Target, a putative 4-hydroxybenzoyl CoA thioesterase from Pseudomonadota: MIYRRKVPIEFNHCDPAGIVFYPRYFEMTNSMVENFFREVMDYPFARMMSEGVGTPTVKIEMEFRAPSRLGEVLDWALIVRRIGRTSARLRVSAHGGTELRLNGDLTLVFASLTGKALPWPDSIWSRLETIRQREPNEPA

Starting antibody Fv, heavy chain (HC) and light chain (LC): VH: QVQLVQSGAEVKKPGASVKVSCKASGYTFTDYIMHWVRQAPGQRLEWMGDILKSNIVIGYNQKFKGRVTITRDTSASTAYMELSSLRSEDTAVYYCARFERGSFASWGQGTLVTVSS VL: DIVMTQSPLSLPVTPGEPASISCRSRQSLLFDDDINRLAWYLQKPGQSPQLLIYKASNRFSGVPDRFSGSGSGTDFTLKISRVEAEDVGVYYCFQFGSKPYTFGGGTKLEIK

The two are predicted to dock like this:
């Protein structure tokens, strides 16, 4: 399963030259994750907070391949790569048309608000596992 | 306790369609993913597909390419599997099963679909 | 598709004796998250499949202690320490490492 969103590049995303300022991609990445949990997982961040839990990002690697400009609409994609007992590994990408603009790998941890790692609720783990994609030629 | 109750046996002619229902109870229907599995007489179990949401996450075994449609009605806590362009080799028992903890712990009772002239 | 191969195909056993069923996957079911994506089912005559073992080695609730699962990666084993009459049926291994999910060919356990 690939989760997709179209994200328009607005004035607030850009530097004075009209090119996306790179920290704004991290805000868009977080939005991808939040909307994935709301729309696909039926587990929005607001509900997690009311339950005393969250999914802090503990690692992110991002590769910026080409600039994006004011007025473009980027095609964002998110996939679930791996699901552990207390963690999830996600991959994101953004394209302008056919051109890759960025890709990223994220590690989330399911945790209490005090920072303790917790096992995913069984229904959430099962859902994440069902939608997970194995990449071609991935090592054992 | 979890229960999955399927619709009754059906007899169909080649080229027809069949729609099997699976009514779930004893849990929050939207918390878990329903899968469909079939078993032809004397054959191994065969995964057909799953449904998370009708408009977002639907997976199909490519063996059934374009012939299987999996849907759900959340207000009725019911999943559906429709198989079209039926062939004699589609004679099988069709099961719904709930995926949890990396396994199918809860199964429907099965629905026999017989395809014959 | 990940091919799952079971052996033996038929397993006649005297009650009280041990039994062992092998399942081999053409691809590893273990990723870098330490989860083996394999389960074992028993289908008794005329019944729906029932879960025995999940994630290769975890006994499902209510399954007798005589059932155990072991193995990792591509090679998995289901053992029954002392076969009982109610254990008759067909045993299937199942992988959820890659879609389409696939089952083994089955092992028919019979009482001699």

The site centers on the target's helix from Asp122 to Ile131 and the following loop, with Arg132 and Arg134. Met1, Glu39, Val40 and Asp42 lie near the HC, and the strand residues Arg82 and Arg89 near the LC. Numbering is sequential along each chain, and residues without a chain label are the target's. Every structure and outcome here is a computed prediction rather than a laboratory measurement. Each mutant is compared with the template, the best design so far.

Under HC tyrosine 32 to leucine, HC isoleucine 33 to leucine and HC isoleucine 56 to asparagine, predicted binding is about unchanged. In CDR-H1, HC Leu32 gives up the tyrosine's hydrogen bond to Asp122 and its packing, while HC Leu33 trades Thr130 for Ser126. New contacts elsewhere, including HC Leu52 against Ile131, may compensate. The starting design remains the template.

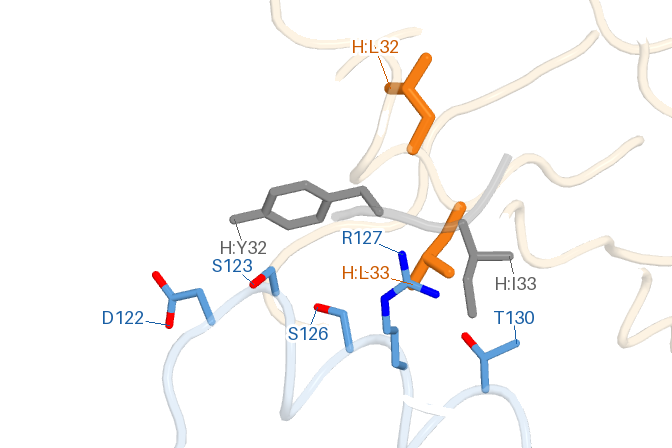
HC tyrosine 32 and isoleucine 33, each to leucine (old side chains gray, new orange), with target Asp122, Ser123, Ser126, Arg127 and Thr130 in blue. The close-ups each come from a single predicted structure, whose polar contacts are dashed; only those that persist from model to model count as bonds in the text.

Carrying HC phenylalanine 104 to leucine and LC phenylalanine 31 to leucine, the modelled complex appears more stable than the template. HC 104 has no steady target contact either way. In CDR-L1, LC Leu31 still lies against Arg82 and Arg134 but leaves Arg132. The contacts do not explain the gain. Both edits are kept.

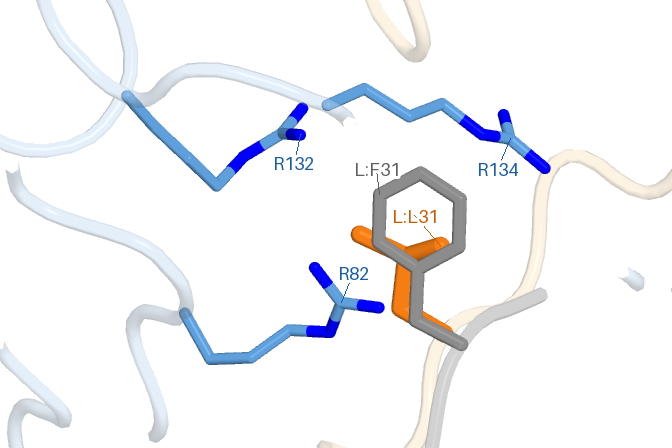
LC phenylalanine 31 to leucine, with Arg82, Arg132 and Arg134.

The binder bearing HC lysine 53 to glutamate, LC aspartate 32 to glutamine and LC tyrosine 101 to proline is predicted to engage far less tightly than the template. No reliable placement emerges. In the template, HC Lys53 pairs with Asp42, and LC Asp32 with Arg82 and Arg89. Reversing one charge and removing the other probably breaks these salt bridges, and proline may distort CDR-L3. The edits are dropped.

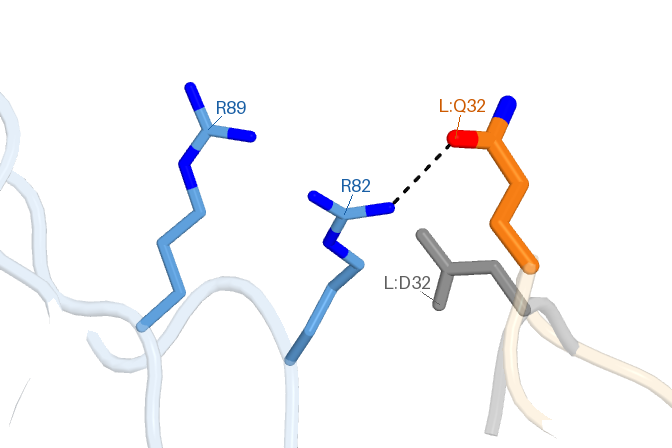
LC aspartate 32 to glutamine, with Arg82 and Arg89.

HC isoleucine 33 to valine, LC isoleucine 35 to leucine and LC glycine 97 to leucine leave a stronger predicted binder. Each position keeps its partners: HC Val33 rests on Arg127 and Thr130, LC Leu35 on Trp125, and LC Leu97 retains a backbone hydrogen bond to Arg132. The gain may be indirect, since HC Asp31 now forms a salt bridge with Arg127. All three enter the template.

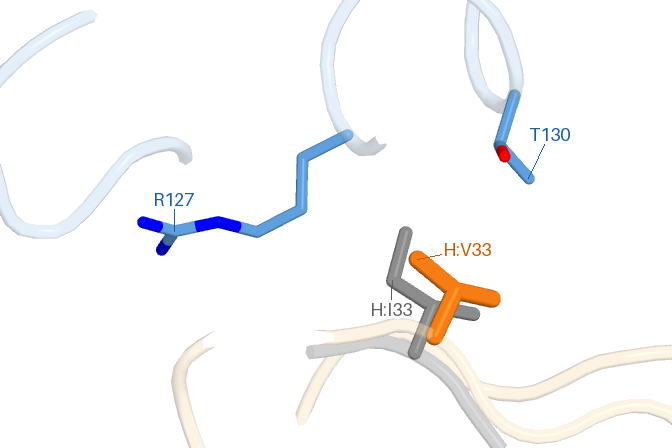
HC isoleucine 33 to valine, with Arg127 and Thr130.

For HC glutamate 100 to methionine and LC leucine 35 to isoleucine, predicted affinity is about flat. Methionine removes a negative charge close to Asp122, but LC Ile35 only grazes Trp125. Less repulsion and looser packing may cancel, or both may matter little. The template stands.

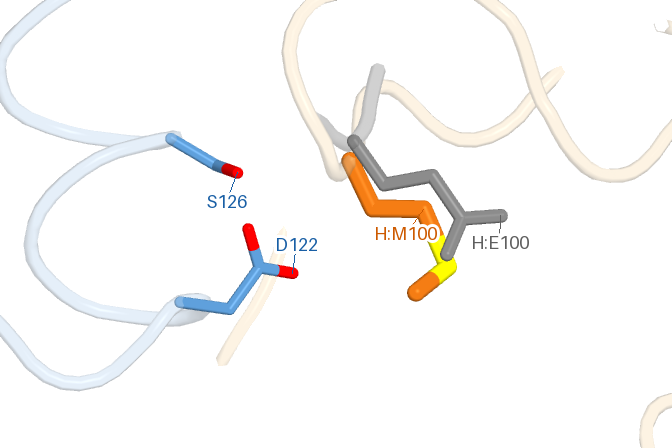
HC glutamate 100 to methionine, with Asp122 and Ser126.

Under HC isoleucine 56 to methionine, HC isoleucine 58 to leucine and HC arginine 101 to lysine, predicted binding is better. In CDR-H2, the longer HC Met56 settles against Met1 and Val40, and HC Leu58 adds Met1 to its contacts with Thr130 and Ile131. HC Lys101 preserves the backbone hydrogen bonds to Asp122 and Ser126. Fuller coverage of a hydrophobic patch is a plausible cause. All three are carried forward.

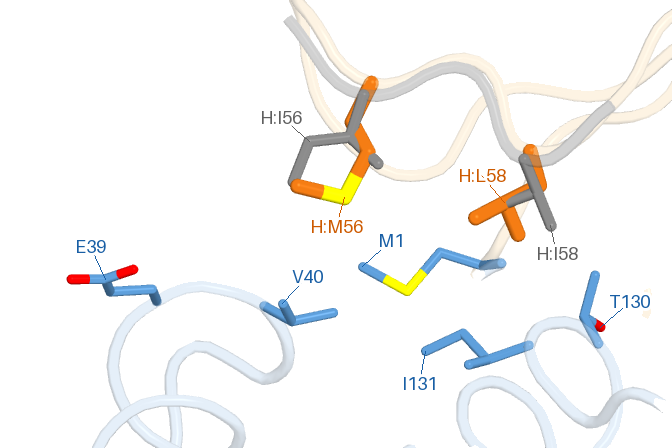
HC isoleucine 56 to methionine and HC isoleucine 58 to leucine, with Met1, Glu39, Val40, Thr130 and Ile131.

Carrying HC tyrosine 32 to arginine, HC valine 33 to glycine and LC glutamine 27 to leucine, the modelled complex appears far less stable. HC Arg32 gains a salt bridge to Asp122, but glycine has no side chain to cover Arg127 and Thr130, and LC Leu27 loses a hydrogen bond to Arg134. The binder shifts, and the bridge from HC Asp31 to Arg127 breaks. The template is unchanged.

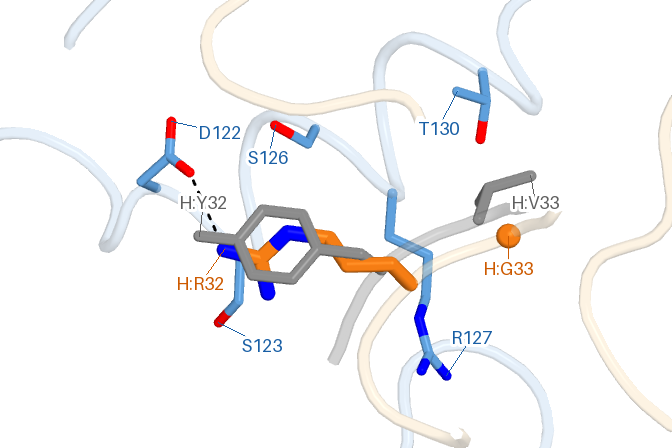
HC tyrosine 32 to arginine and HC valine 33 to glycine, with Asp122, Ser123, Arg127 and Thr130.

The mutant bearing HC aspartate 31 to serine, LC phenylalanine 96 to isoleucine and LC leucine 97 to isoleucine is expected to engage less tightly. Their backbone hydrogen bonds survive, but neutral serine cannot form the Arg127 salt bridge, and LC Ile96 loses the ring's contact with Glu129. New packing of LC Ile97 against Arg134 apparently falls short of compensating. None is kept.

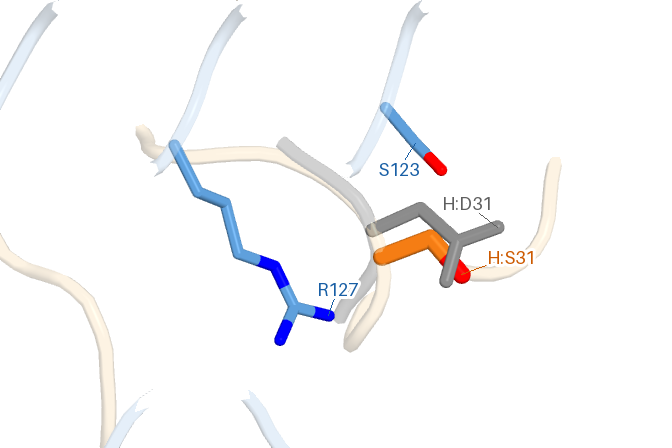
HC aspartate 31 to serine, with Ser123 and Arg127.

HC tyrosine 32 to phenylalanine, HC leucine 58 to histidine and LC tyrosine 101 to lysine leave a much weaker predicted binder. HC Phe32 lacks the hydroxyl for bonding to Asp122, though the earlier leucine mutant tolerated losing that bond. Likelier causes are HC His58 leaving Met1, Thr130 and Ile131, or the new charge at LC 101, where tyrosine only brushes the target. The edits are discarded.

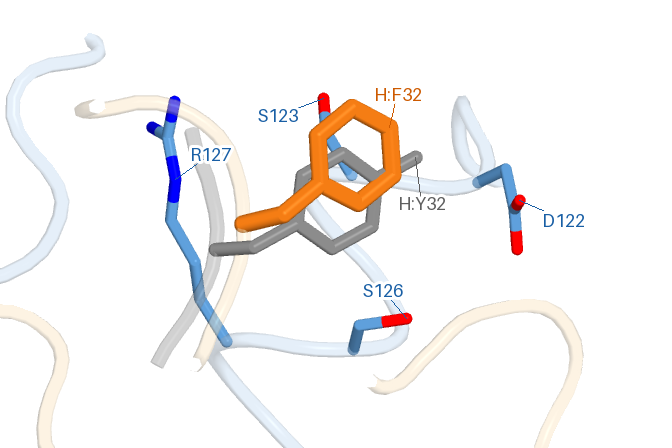
HC tyrosine 32 to phenylalanine, with Asp122, Ser123, Ser126 and Arg127.

For HC aspartate 31 to glutamate, HC tyrosine 32 to asparagine and LC phenylalanine 96 to tryptophan, predicted affinity is sharply down. HC Glu31 keeps the charge yet loses the Arg127 salt bridge, suggesting that geometry matters too. HC Asn32 leaves Asp122, Ser123 and Ser126. The larger LC Trp96 keeps its contacts and adds Trp125, so the damage may lie in CDR-H1. The template stays.

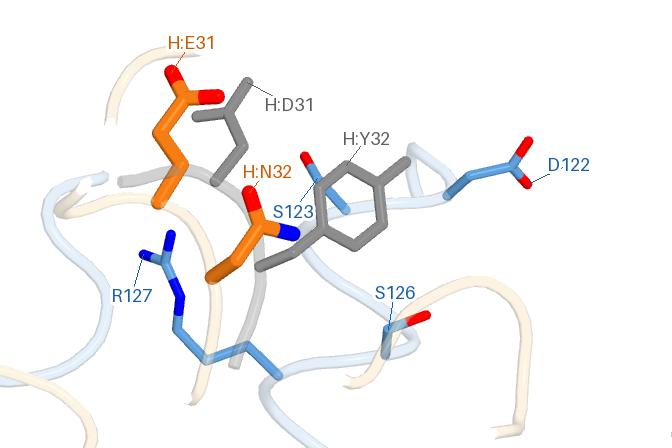
HC aspartate 31 to glutamate and HC tyrosine 32 to asparagine, with Asp122, Ser123, Ser126 and Arg127.

Under HC serine 54 to proline, HC serine 103 to glycine and HC alanine 105 to glycine, computed binding is better. None holds a steady target contact before or after, so the contacts offer no explanation. Proline may stiffen CDR-H2, and the glycines may let CDR-H3 relax. This mutant becomes the template.

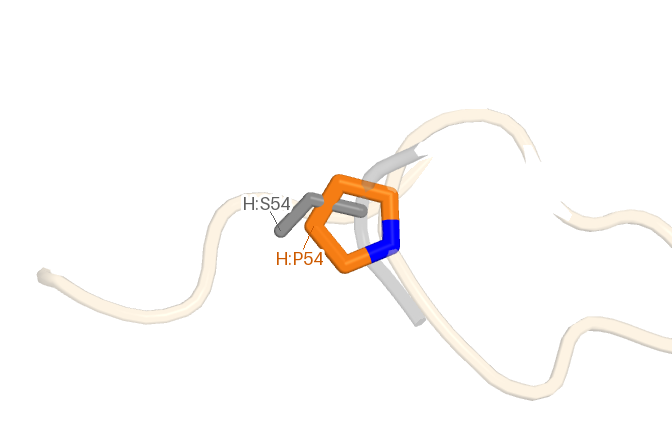
HC serine 54 to proline, with no target residue near enough to draw.

Carrying HC threonine 30 to asparagine, HC lysine 53 to tyrosine and LC leucine 97 to threonine, the modelled complex appears less stable. HC Tyr53 hydrogen-bonds to Arg127 and the Val40 backbone, but forfeits lysine's bond to the Glu39 backbone and its Asp42 salt bridge. The other two positions keep their contacts, which suggests this acidic patch prefers a positive partner. The edits are dropped.

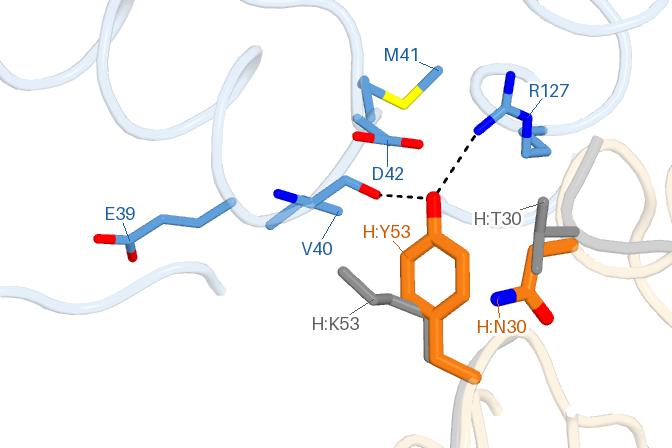
HC lysine 53 to tyrosine and HC threonine 30 to asparagine, with Glu39, Val40, Asp42 and Arg127.

The binder bearing HC aspartate 31 to tryptophan, HC phenylalanine 99 to asparagine and LC tyrosine 101 to serine is predicted to engage less tightly. Tryptophan gives up the Arg127 salt bridge. In CDR-H3, HC Asn99 hydrogen-bonds to Thr130, probably a poor exchange for a ring lying across Ser126 and Glu129. HC Tyr32 also loses its hold on Asp122. The template stands.

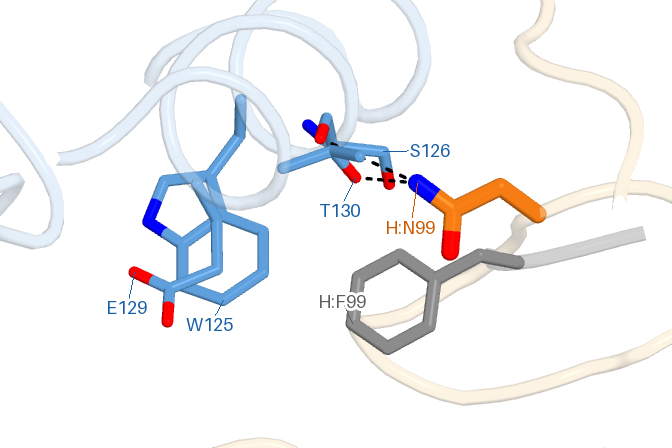
HC phenylalanine 99 to asparagine, with Trp125, Ser126, Glu129 and Thr130.

HC leucine 58 to aspartate, LC aspartate 32 to serine and LC phenylalanine 96 to methionine leave a weaker predicted binder. HC Asp58 keeps its neighbors and bonds to the Met1 backbone, but a charge on that hydrophobic patch may be costly to desolvate. LC Ser32 replaces the arginine salt bridges with a hydrogen bond to Arg82, and LC Met96 only skims Glu129 and Arg132. None is kept.

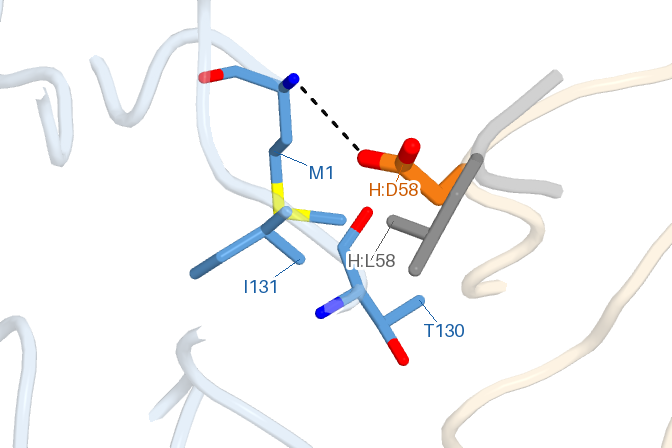
HC leucine 58 to aspartate, with Met1, Thr130 and Ile131.

For HC phenylalanine 99 to valine, LC leucine 31 to glycine and LC phenylalanine 96 to asparagine, predicted affinity is far down. All three side chains shrink. HC Val99 leaves Ser126 and Glu129, LC Gly31 leaves Arg82 and Arg132, and LC Asn96 hardly reaches Glu129 or Arg132. The combined loss of packing probably explains the fall. The template is retained.

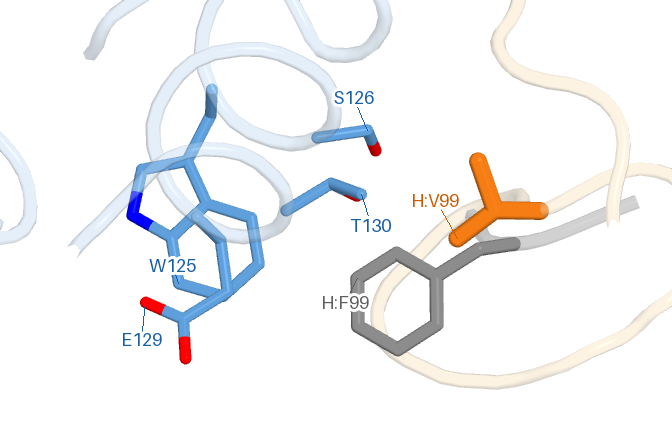
HC phenylalanine 99 to valine, with Trp125, Ser126, Glu129 and Thr130.

The best design overall carries HC Val33, Pro54, Met56, Leu58, Lys101, Gly103, Leu104 and Gly105, with LC Leu31, Leu35 and Leu97. Its interface is modelled with confidence, and it is predicted to bind far better than the start.

Final sequence: VH: QVQLVQSGAEVKKPGASVKVSCKASGYTFTDYVMHWVRQAPGQRLEWMGDILKPNMVLGYNQKFKGRVTITRDTSASTAYMELSSLRSEDTAVYYCARFEKGGLGSWGQGTLVTVSS VL: DIVMTQSPLSLPVTPGEPASISCRSRQSLLLDDDLNRLAWYLQKPGQSPQLLIYKASNRFSGVPDRFSGSGSGTDFTLKISRVEAEDVGVYYCFQFLSKPYTFGGGTKLEIK

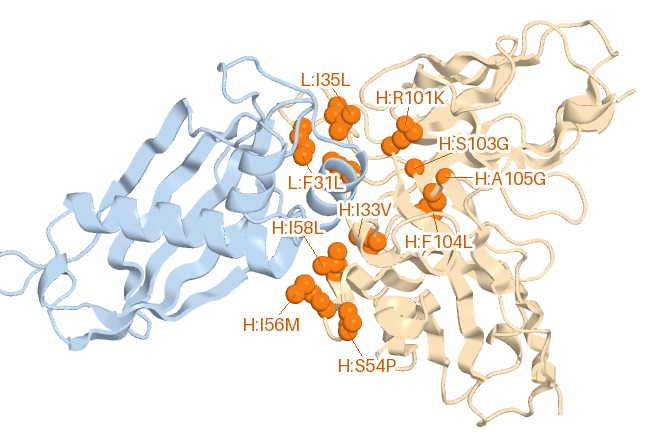
The final complex, target pale blue and binder pale orange, with side chains that differ from the start as orange spheres.

Because every mutant combines edits, preferences at single positions are inferences. The predictions favor aromatic rings at HC 99 and LC 96 against Glu129, an aliphatic side chain at HC 33 over Arg127, and hydrophobic ones at HC 56 and HC 58 on the patch around Met1. Leucines suit LC 31, beside Arg82, and LC 35, on Trp125. Around this packing they favor complementary charges: HC Asp31 for Arg127, HC Lys53 for Asp42, and LC Asp32 for Arg82 and Arg89. They disfavor trading those salt bridges for neutral hydrogen bonds, shrinking the central rings, cutting packed side chains to glycine, and placing polar residues at HC 58. LC Tyr101 also seems best left alone despite its slight contact, since every mutant replacing it fares worse.